User: A histidine flanked by hydrophobic side chains marks this site on the ascorbate-specific PTS system EIIA component from Lacrimispora. How does a 64-residue minibinder sit against it?

Target sequence: MSIINEKCIALRLDASDAQEGIVKAGQVLLQEGYIRQEYIDAMLKNFEKNGPYFAIAPGFAMPHARPEDGVIQSGISLITLKTPVPFGSSNDPVKLIMALATSSDNEHLEFMTKIAGILGKEQVIERLYQCMTADEAMSIINND

Starting binder: QAKLLSLEAEDDDDSGDFYVEMTFEVNDEIFEFELYTEDDNDKERRRRFDLGYNLMRFFAIYFR

The two are predicted to dock like this:
Amino acid sequence: MSIINEKCIALRLDASDAQEGIVKAGQVLLQEGYIRQEYIDAMLKNFEKNGPYFAIAPGFAMPHARPEDGVIQSGISLITLKTPVPFGSSNDPVKLIMALATSSDNEHLEFMTKIAGILGKEQVIERLYQCMTADEAMSIINND
Amino acid sequence: QAKLLSLEAEDDDDSGDFYVEMTFEVNDEIFEFELYTEDDNDKERRRRFDLGYNLMRFFAIYFR
């Protein structure tokens, strides 16, 4: 089963800074019923407290919070930014954001295992960034 | 609660394989997370090593 719902993909969005990018990635999950608003607030607080440690590959950030911070069901979103933005990381500027919501620590590890496998593939971040449709992005995520 | 127990990283120059293994204790159970690839490109090896290191930091903060 795919780790991402195609309705949770929103491409070529505008964001003026990292915080707006996080909010928009979270709003995709909120609109599709994966999280409550408090989860977006928690992701922003996590960023403020701990810095951009979740910017884990060039151009790619994976904001998240804890299961108890308002996760309704486990899922991820994927957004791309027309204009990449700095998060304050050595991986800046960020242009691909994947918000991660999981209902448990075990599910977090399961999702991260699959995401790490995807990120291990050659040029996958650039290939995802170039997508113009959710179907294109789904094809890359679901195929090796 | 979860905590990081160990981290191993290996870059095999002969085969081009890259391997990072992290071991966590989650609710009194042992969980292992691995990243492995057969890419023999030096740039891709460095990229994957950096990814493994960033994932180590990621998990250290998440499971703190």

Reply: All structures and binding outcomes here come from computation, not measurement. The binder's helix lays F58 and Y62 against that histidine, target H64, while the binder's strand residues F31 and F33 cover the target helix around L109 and M112. Each step makes swaps in the binder and is compared with the parent sequence, the best design so far.

User: What does Q1Y/N54V do to affinity for the target?

Reply: It sharply reduces predicted affinity, leaving no reliable pose. Binder Q1 only grazes the target, whereas N54 hydrogen-bonds to the backbone of target I56. Valine's side chain cannot make that bond, a plausible cause, though the swaps are not separated.

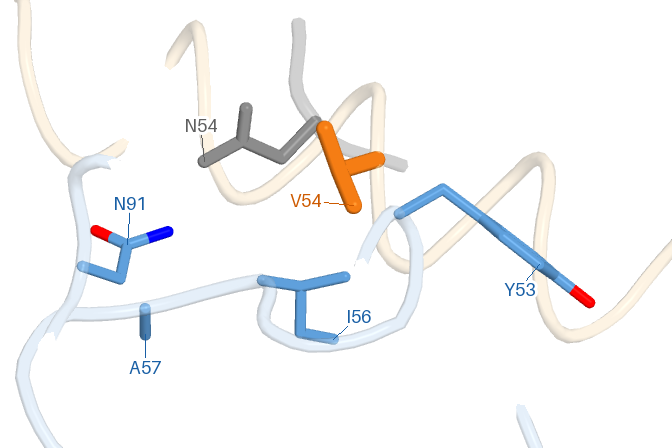
N54V overlaid on the parent's pose, with the old side chain gray, the new one orange, and target Y53, I56 and N91 blue. Here and below, any dashes link polar atoms that lie close in one sampled model; the text follows the consensus of the predictions, so the two can differ.

User: F31I/Y62R: good idea or bad idea for binding?

Reply: Bad idea; predicted binding drops steeply. Binder F31 rests on target L109, while Y62 lies against target H64, R66 and H108 and hydrogen-bonds to D105. With both rings gone, the binder cannot be placed with confidence.

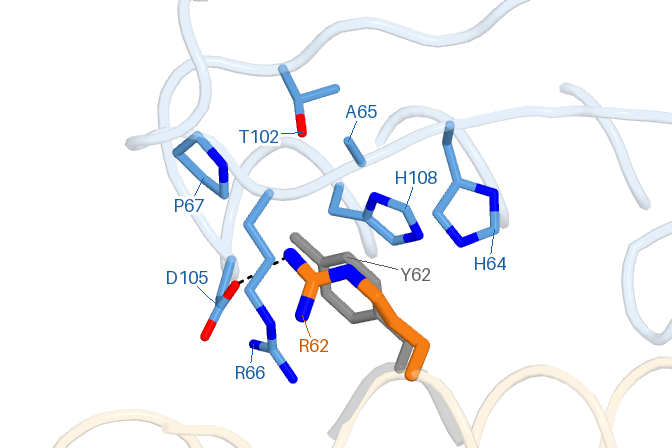
Y62R beside target H64, R66, D105 and H108.

User: Would you expect E34I/F58L to destabilise the complex?

Reply: No, the complex is likely stabilised, and both swaps carry forward. Binder position 34 makes no lasting contact either way. L58 keeps target Y53, F54, I56 and H64 but gives up M62, H108 and M112, while binder F59 gains target H108. Perhaps the smaller side chain lets the helix settle better.

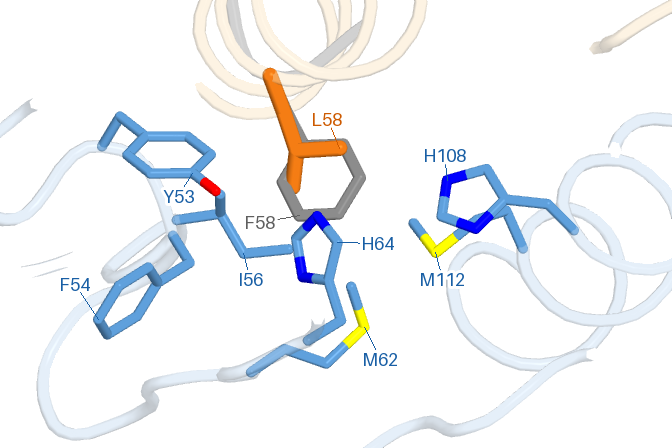
F58L among target Y53, F54, I56 and H64.

User: In what direction, if any, would E29S/R47F move binding?

Reply: Far downward in the prediction, with no dependable pose. Binder E29 only brushes target N106, but R47 hydrogen-bonds to the backbone of target L119 and G120. A bulky nonpolar ring may suit that polar edge poorly.

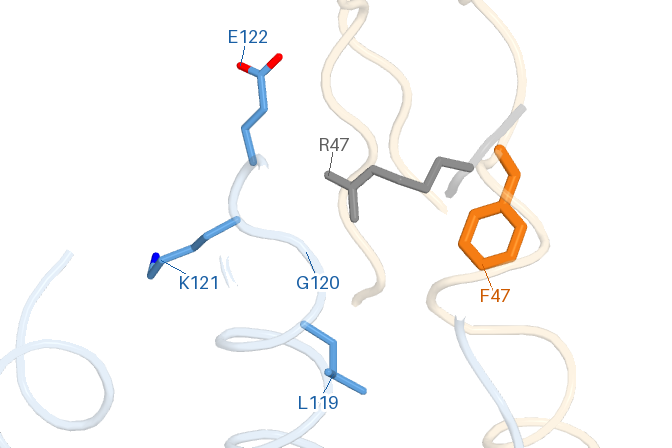
R47F overlaid on the parent's pose, near target L119, G120 and E122.

User: Would L58K/F59L hurt the binder's grip?

Reply: Yes, it is predicted to weaken binding greatly, and the pose becomes uncertain. Lysine would bring a charge against target Y53, F54 and I56, while F59L removes a ring from target H108, L109 and M112. Either could be responsible.

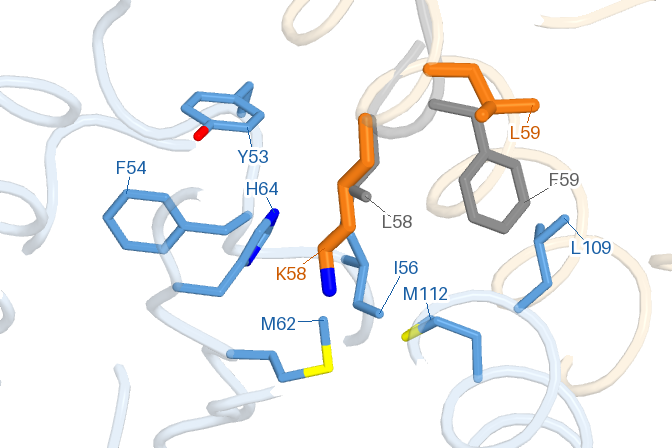
L58K/F59L overlaid on the parent's pose, with target Y53, I56, L109 and M112.

User: What does F31Y/L58S do to affinity?

Reply: It reduces computed affinity. Binder Y31 keeps target L109 and adds a hydrogen bond to N106. Binder S58 hydrogen-bonds to target H64 but loses leucine's packing, which the new polar contacts apparently cannot replace.

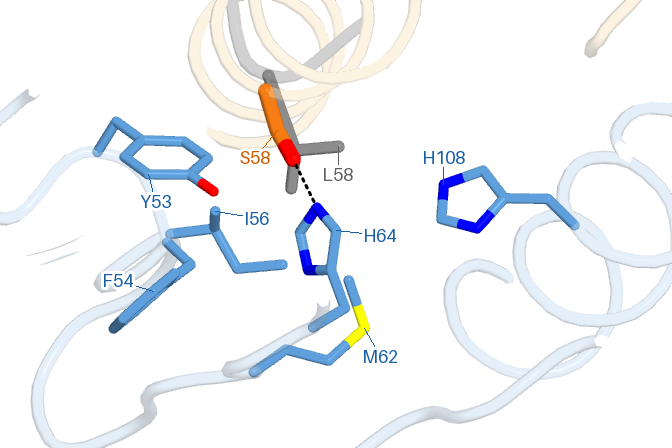
L58S with target Y53, F54, I56 and H64.

User: Is Y36K/R47E a good or bad idea for binding?

Reply: Good idea; predicted affinity rises, and both swaps join the parent sequence. Binder position 36 goes from no steady contact to skimming target G120. Position 47 trades its bonds to the target backbone for packing against P58, and binder E38 gains a hydrogen bond to target E122's backbone. Arginine's bonds seem dispensable, though neither swap earns the credit alone.

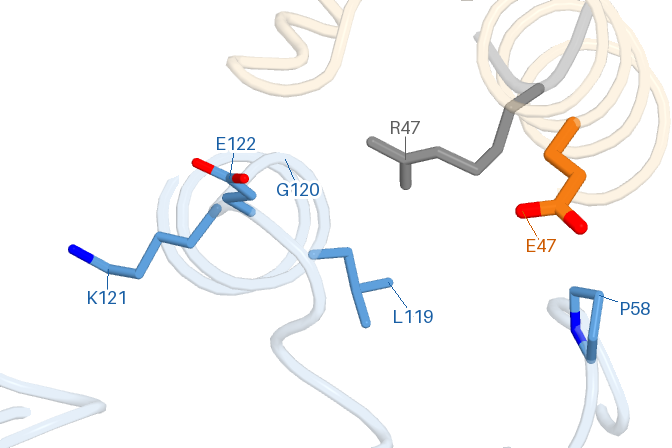
R47E near target P58, L119, G120 and E122.

User: Would you expect F31A/Y62R to destabilise the complex?

Reply: Yes, severe destabilisation is expected, and no clear pose emerges. Alanine offers target L109 little surface, and arginine would replace the binder's Y62 ring with a positive charge beside target R66.

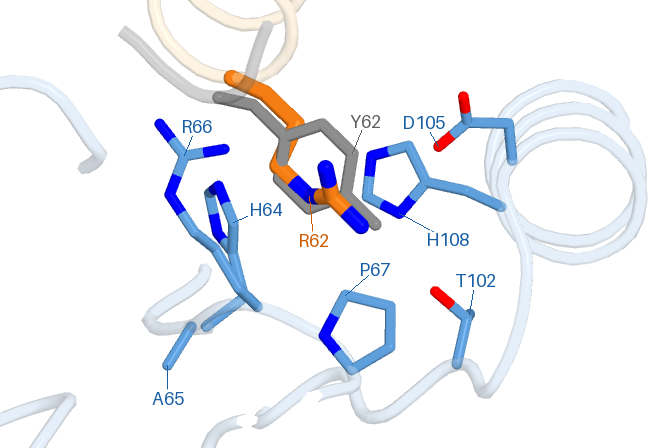
Y62R with target R66, P67, D105 and H108.

User: Which way, if any, would F31Q/F33H move binding?

Reply: Steeply downward, as modelled. Binder position 31 lets go of target L109, and position 33 shifts there from target M112 and T113, which binder L35 takes over. The strand appears to slide when its hydrophobic face turns polar.

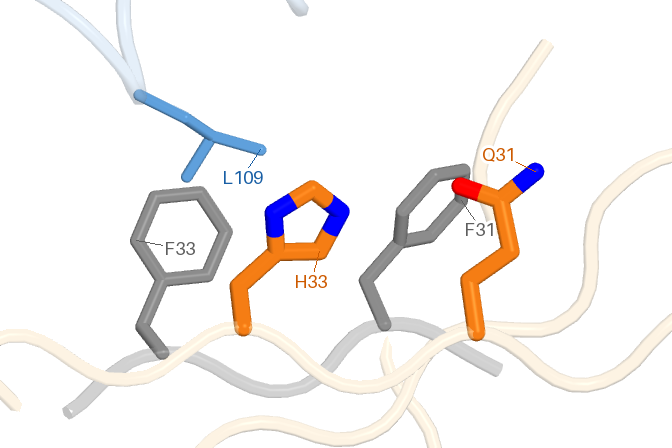
F31Q/F33H near target L109, with the old binder overlaid on the new pose.

User: Would F31Y/L58A loosen the binder's grip?

Reply: Yes, predicted binding weakens. Binder Y31 still covers target L109, but A58 keeps only target Y53 and loses H64. Alanine is probably too short to fill that space.

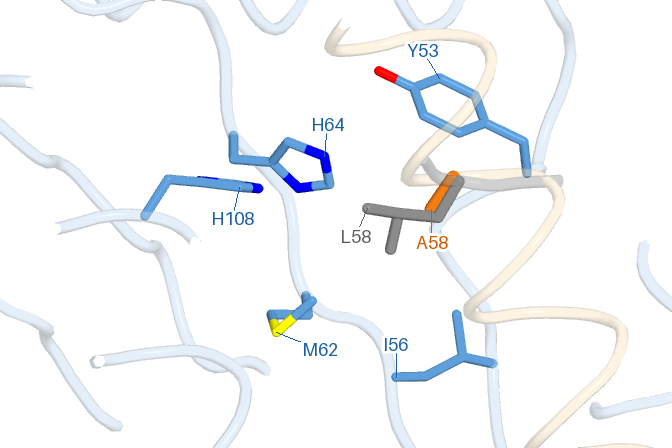
L58A with target Y53, I56 and H64.

User: What does R48K do to affinity?

Reply: It lowers predicted affinity. Binder R48 hydrogen-bonds to the backbone of target L119, whereas lysine just rests against G120. The charge is unchanged, so arginine's reach and hydrogen-bonding geometry probably matter.

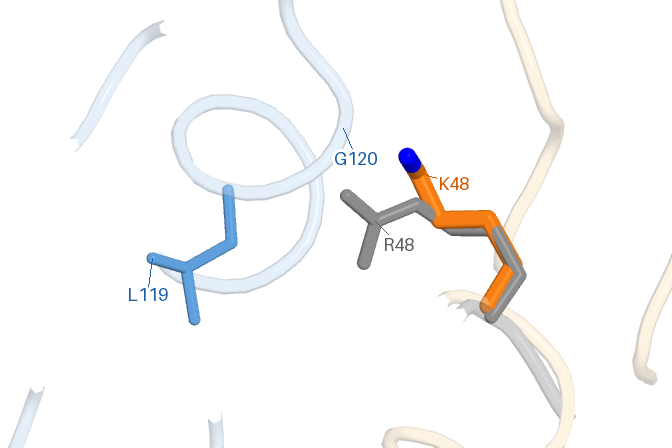
R48K beside target L119 and G120.

User: L58F: good idea or bad idea?

Reply: Bad idea; computed binding drops. In this parent sequence, binder L58 touches target Y53 and H64. Phenylalanine adds target F54, I56, H108 and M112, but binder E38 and D39 lose contacts with target E122. The larger ring may shift how the whole binder sits.

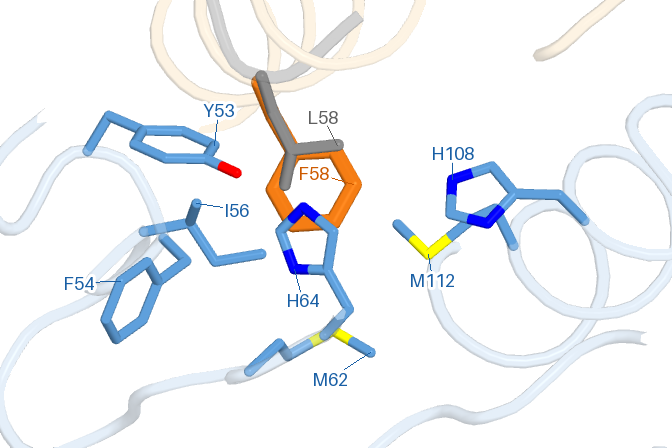
L58F among target Y53, H64, H108 and M112.

User: Would you expect E38Q/Y62N to destabilise the complex?

Reply: Yes, the predicted loss is large, with no trustworthy pose. Glutamine would remove binder E38's like-charge pairing with target E122, so suspicion falls more on asparagine, probably too small to span target H64, R66, P67 and H108 as tyrosine does.

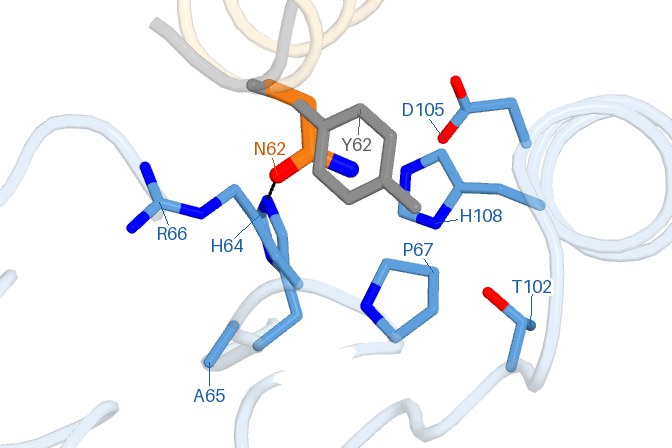
Y62N with target H64, R66, P67 and H108.

User: In what direction, if any, would Y62R alone move binding?

Reply: Far downward, by prediction, and the binder has no convincing placement. This isolates binder Y62: its ring packing and its hydrogen bond to target D105 likely anchor the helix. Its loss could also explain the earlier pairs that replace it.

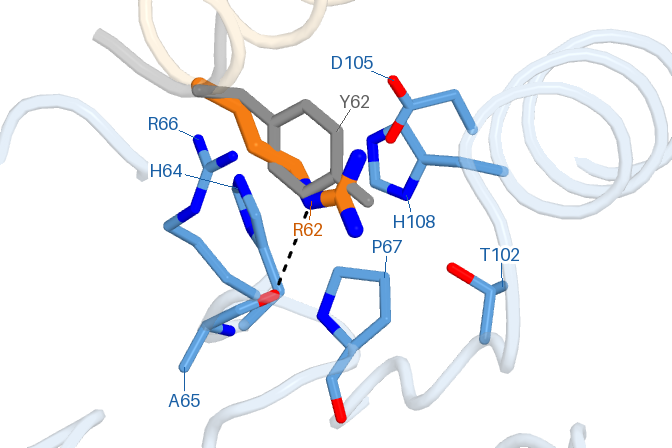
Y62R near target H64, R66, D105 and H108.

User: Would D39S/F63L hurt the binder's grip?

Reply: Yes, modelled binding weakens. Serine removes a like charge near target E122, but also the contact. Binder F63 lies against target D105, H108 and L109, while leucine hardly reaches R66 and D105. Lost packing may outweigh any relief from repulsion.

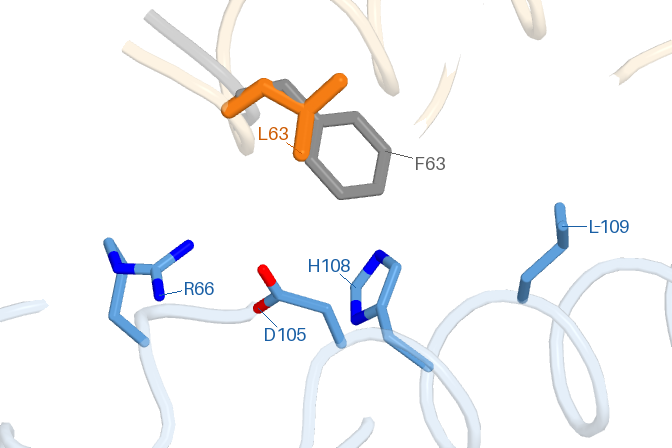
F63L with target R66, D105, H108 and L109.

User: What does F33I do to affinity?

Reply: It raises predicted affinity and enters the parent sequence. Isoleucine keeps the contacts with target M112 and T113, while binder V26 gains packing against target D105 and N106 and a backbone hydrogen bond to N106. A compact hydrophobic side chain may let the sheet sit closer.

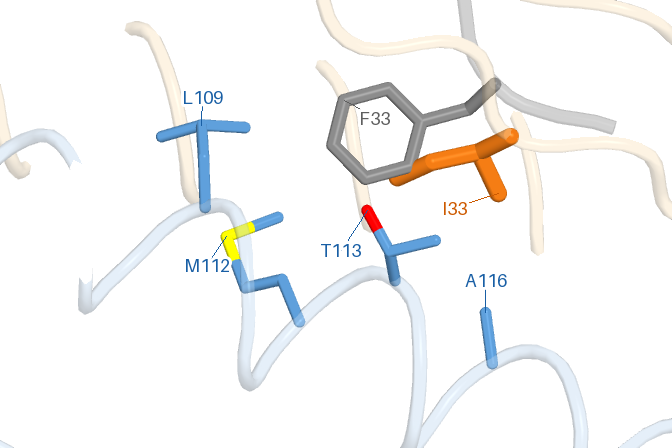
F33I against target L109, M112, T113 and A116.

User: F31Y/L35M: good or bad for binding?

Reply: Bad; predicted binding falls sharply. Methionine settles against target A116, which leucine only grazes, but binder position 31 loses target N106 and E110, and binder V26 loses target D105 and N106. The longer methionine might lever the sheet away.

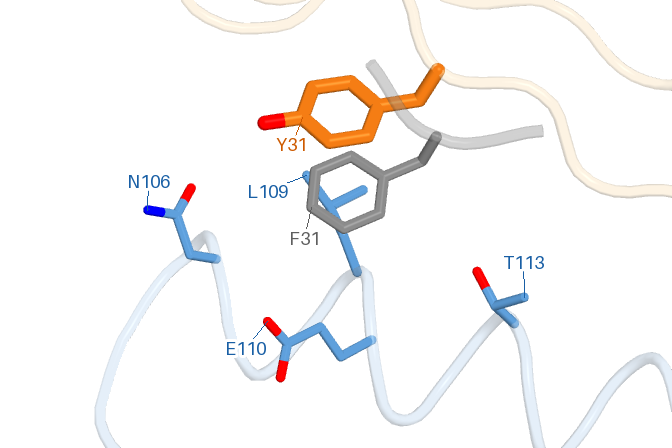
F31Y with target N106, L109, E110 and T113.

User: Would you expect F31Y alone to destabilise the complex?

Reply: No, predicted stability stays about the same, and the parent sequence keeps F31. Tyrosine retains target L109 and E110 and hydrogen-bonds to N106, but binder E29 loses its own bond to that residue, perhaps an even trade. This suggests that the earlier F31Y pairs suffer mainly from L58S, L58A and L35M, although the parent sequence differs for the first two.

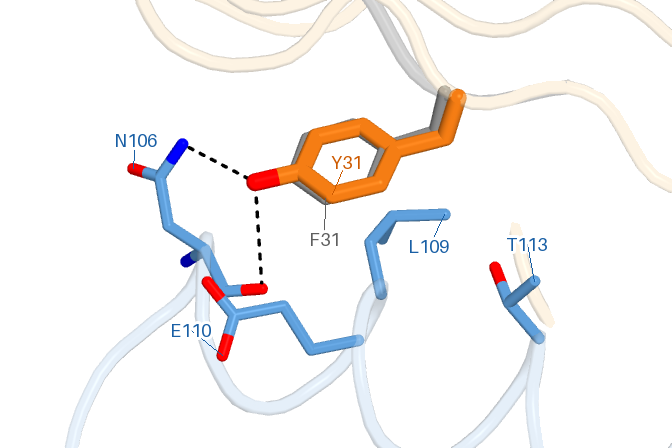
F31Y beside target N106, L109, E110 and T113.

User: Which design comes out best overall?

Reply: The one carrying F33I/E34I/Y36K/R47E/F58L. It is predicted to bind far better than the start, with a confidently modelled interface.

Final binder: QAKLLSLEAEDDDDSGDFYVEMTFEVNDEIFEIILKTEDDNDKERRERFDLGYNLMRLFAIYFR

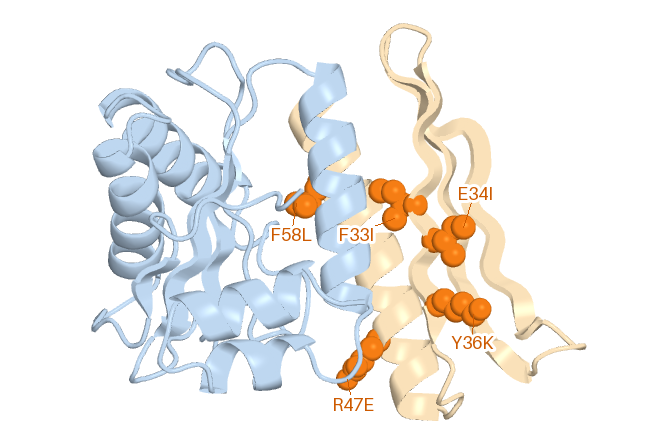
The final complex, with the target pale blue, the binder pale orange, and side chains that differ from the start as orange spheres.

User: What does this target want from a binder?

Reply: The predictions favor tyrosine at binder position 62, against target R66, P67, D105 and H108. At 58 they favor a medium hydrophobic side chain facing target Y53 and H64: leucine beats phenylalanine, and variants with small or charged residues there fare worse. Along the target helix from L109 to T113, they favor an aromatic ring at binder position 31 and isoleucine at 33. Arginine at 48 suits the target backbone around L119 and G120.

Binder N54, F59 and F63 also look worth keeping, though that evidence comes only from paired swaps, as does the support for I34, K36 and E47. The predictions argue against replacing Y62, making 31 and 33 polar together, or putting methionine at 35, and against assuming that a larger side chain with more contacts makes a better fit.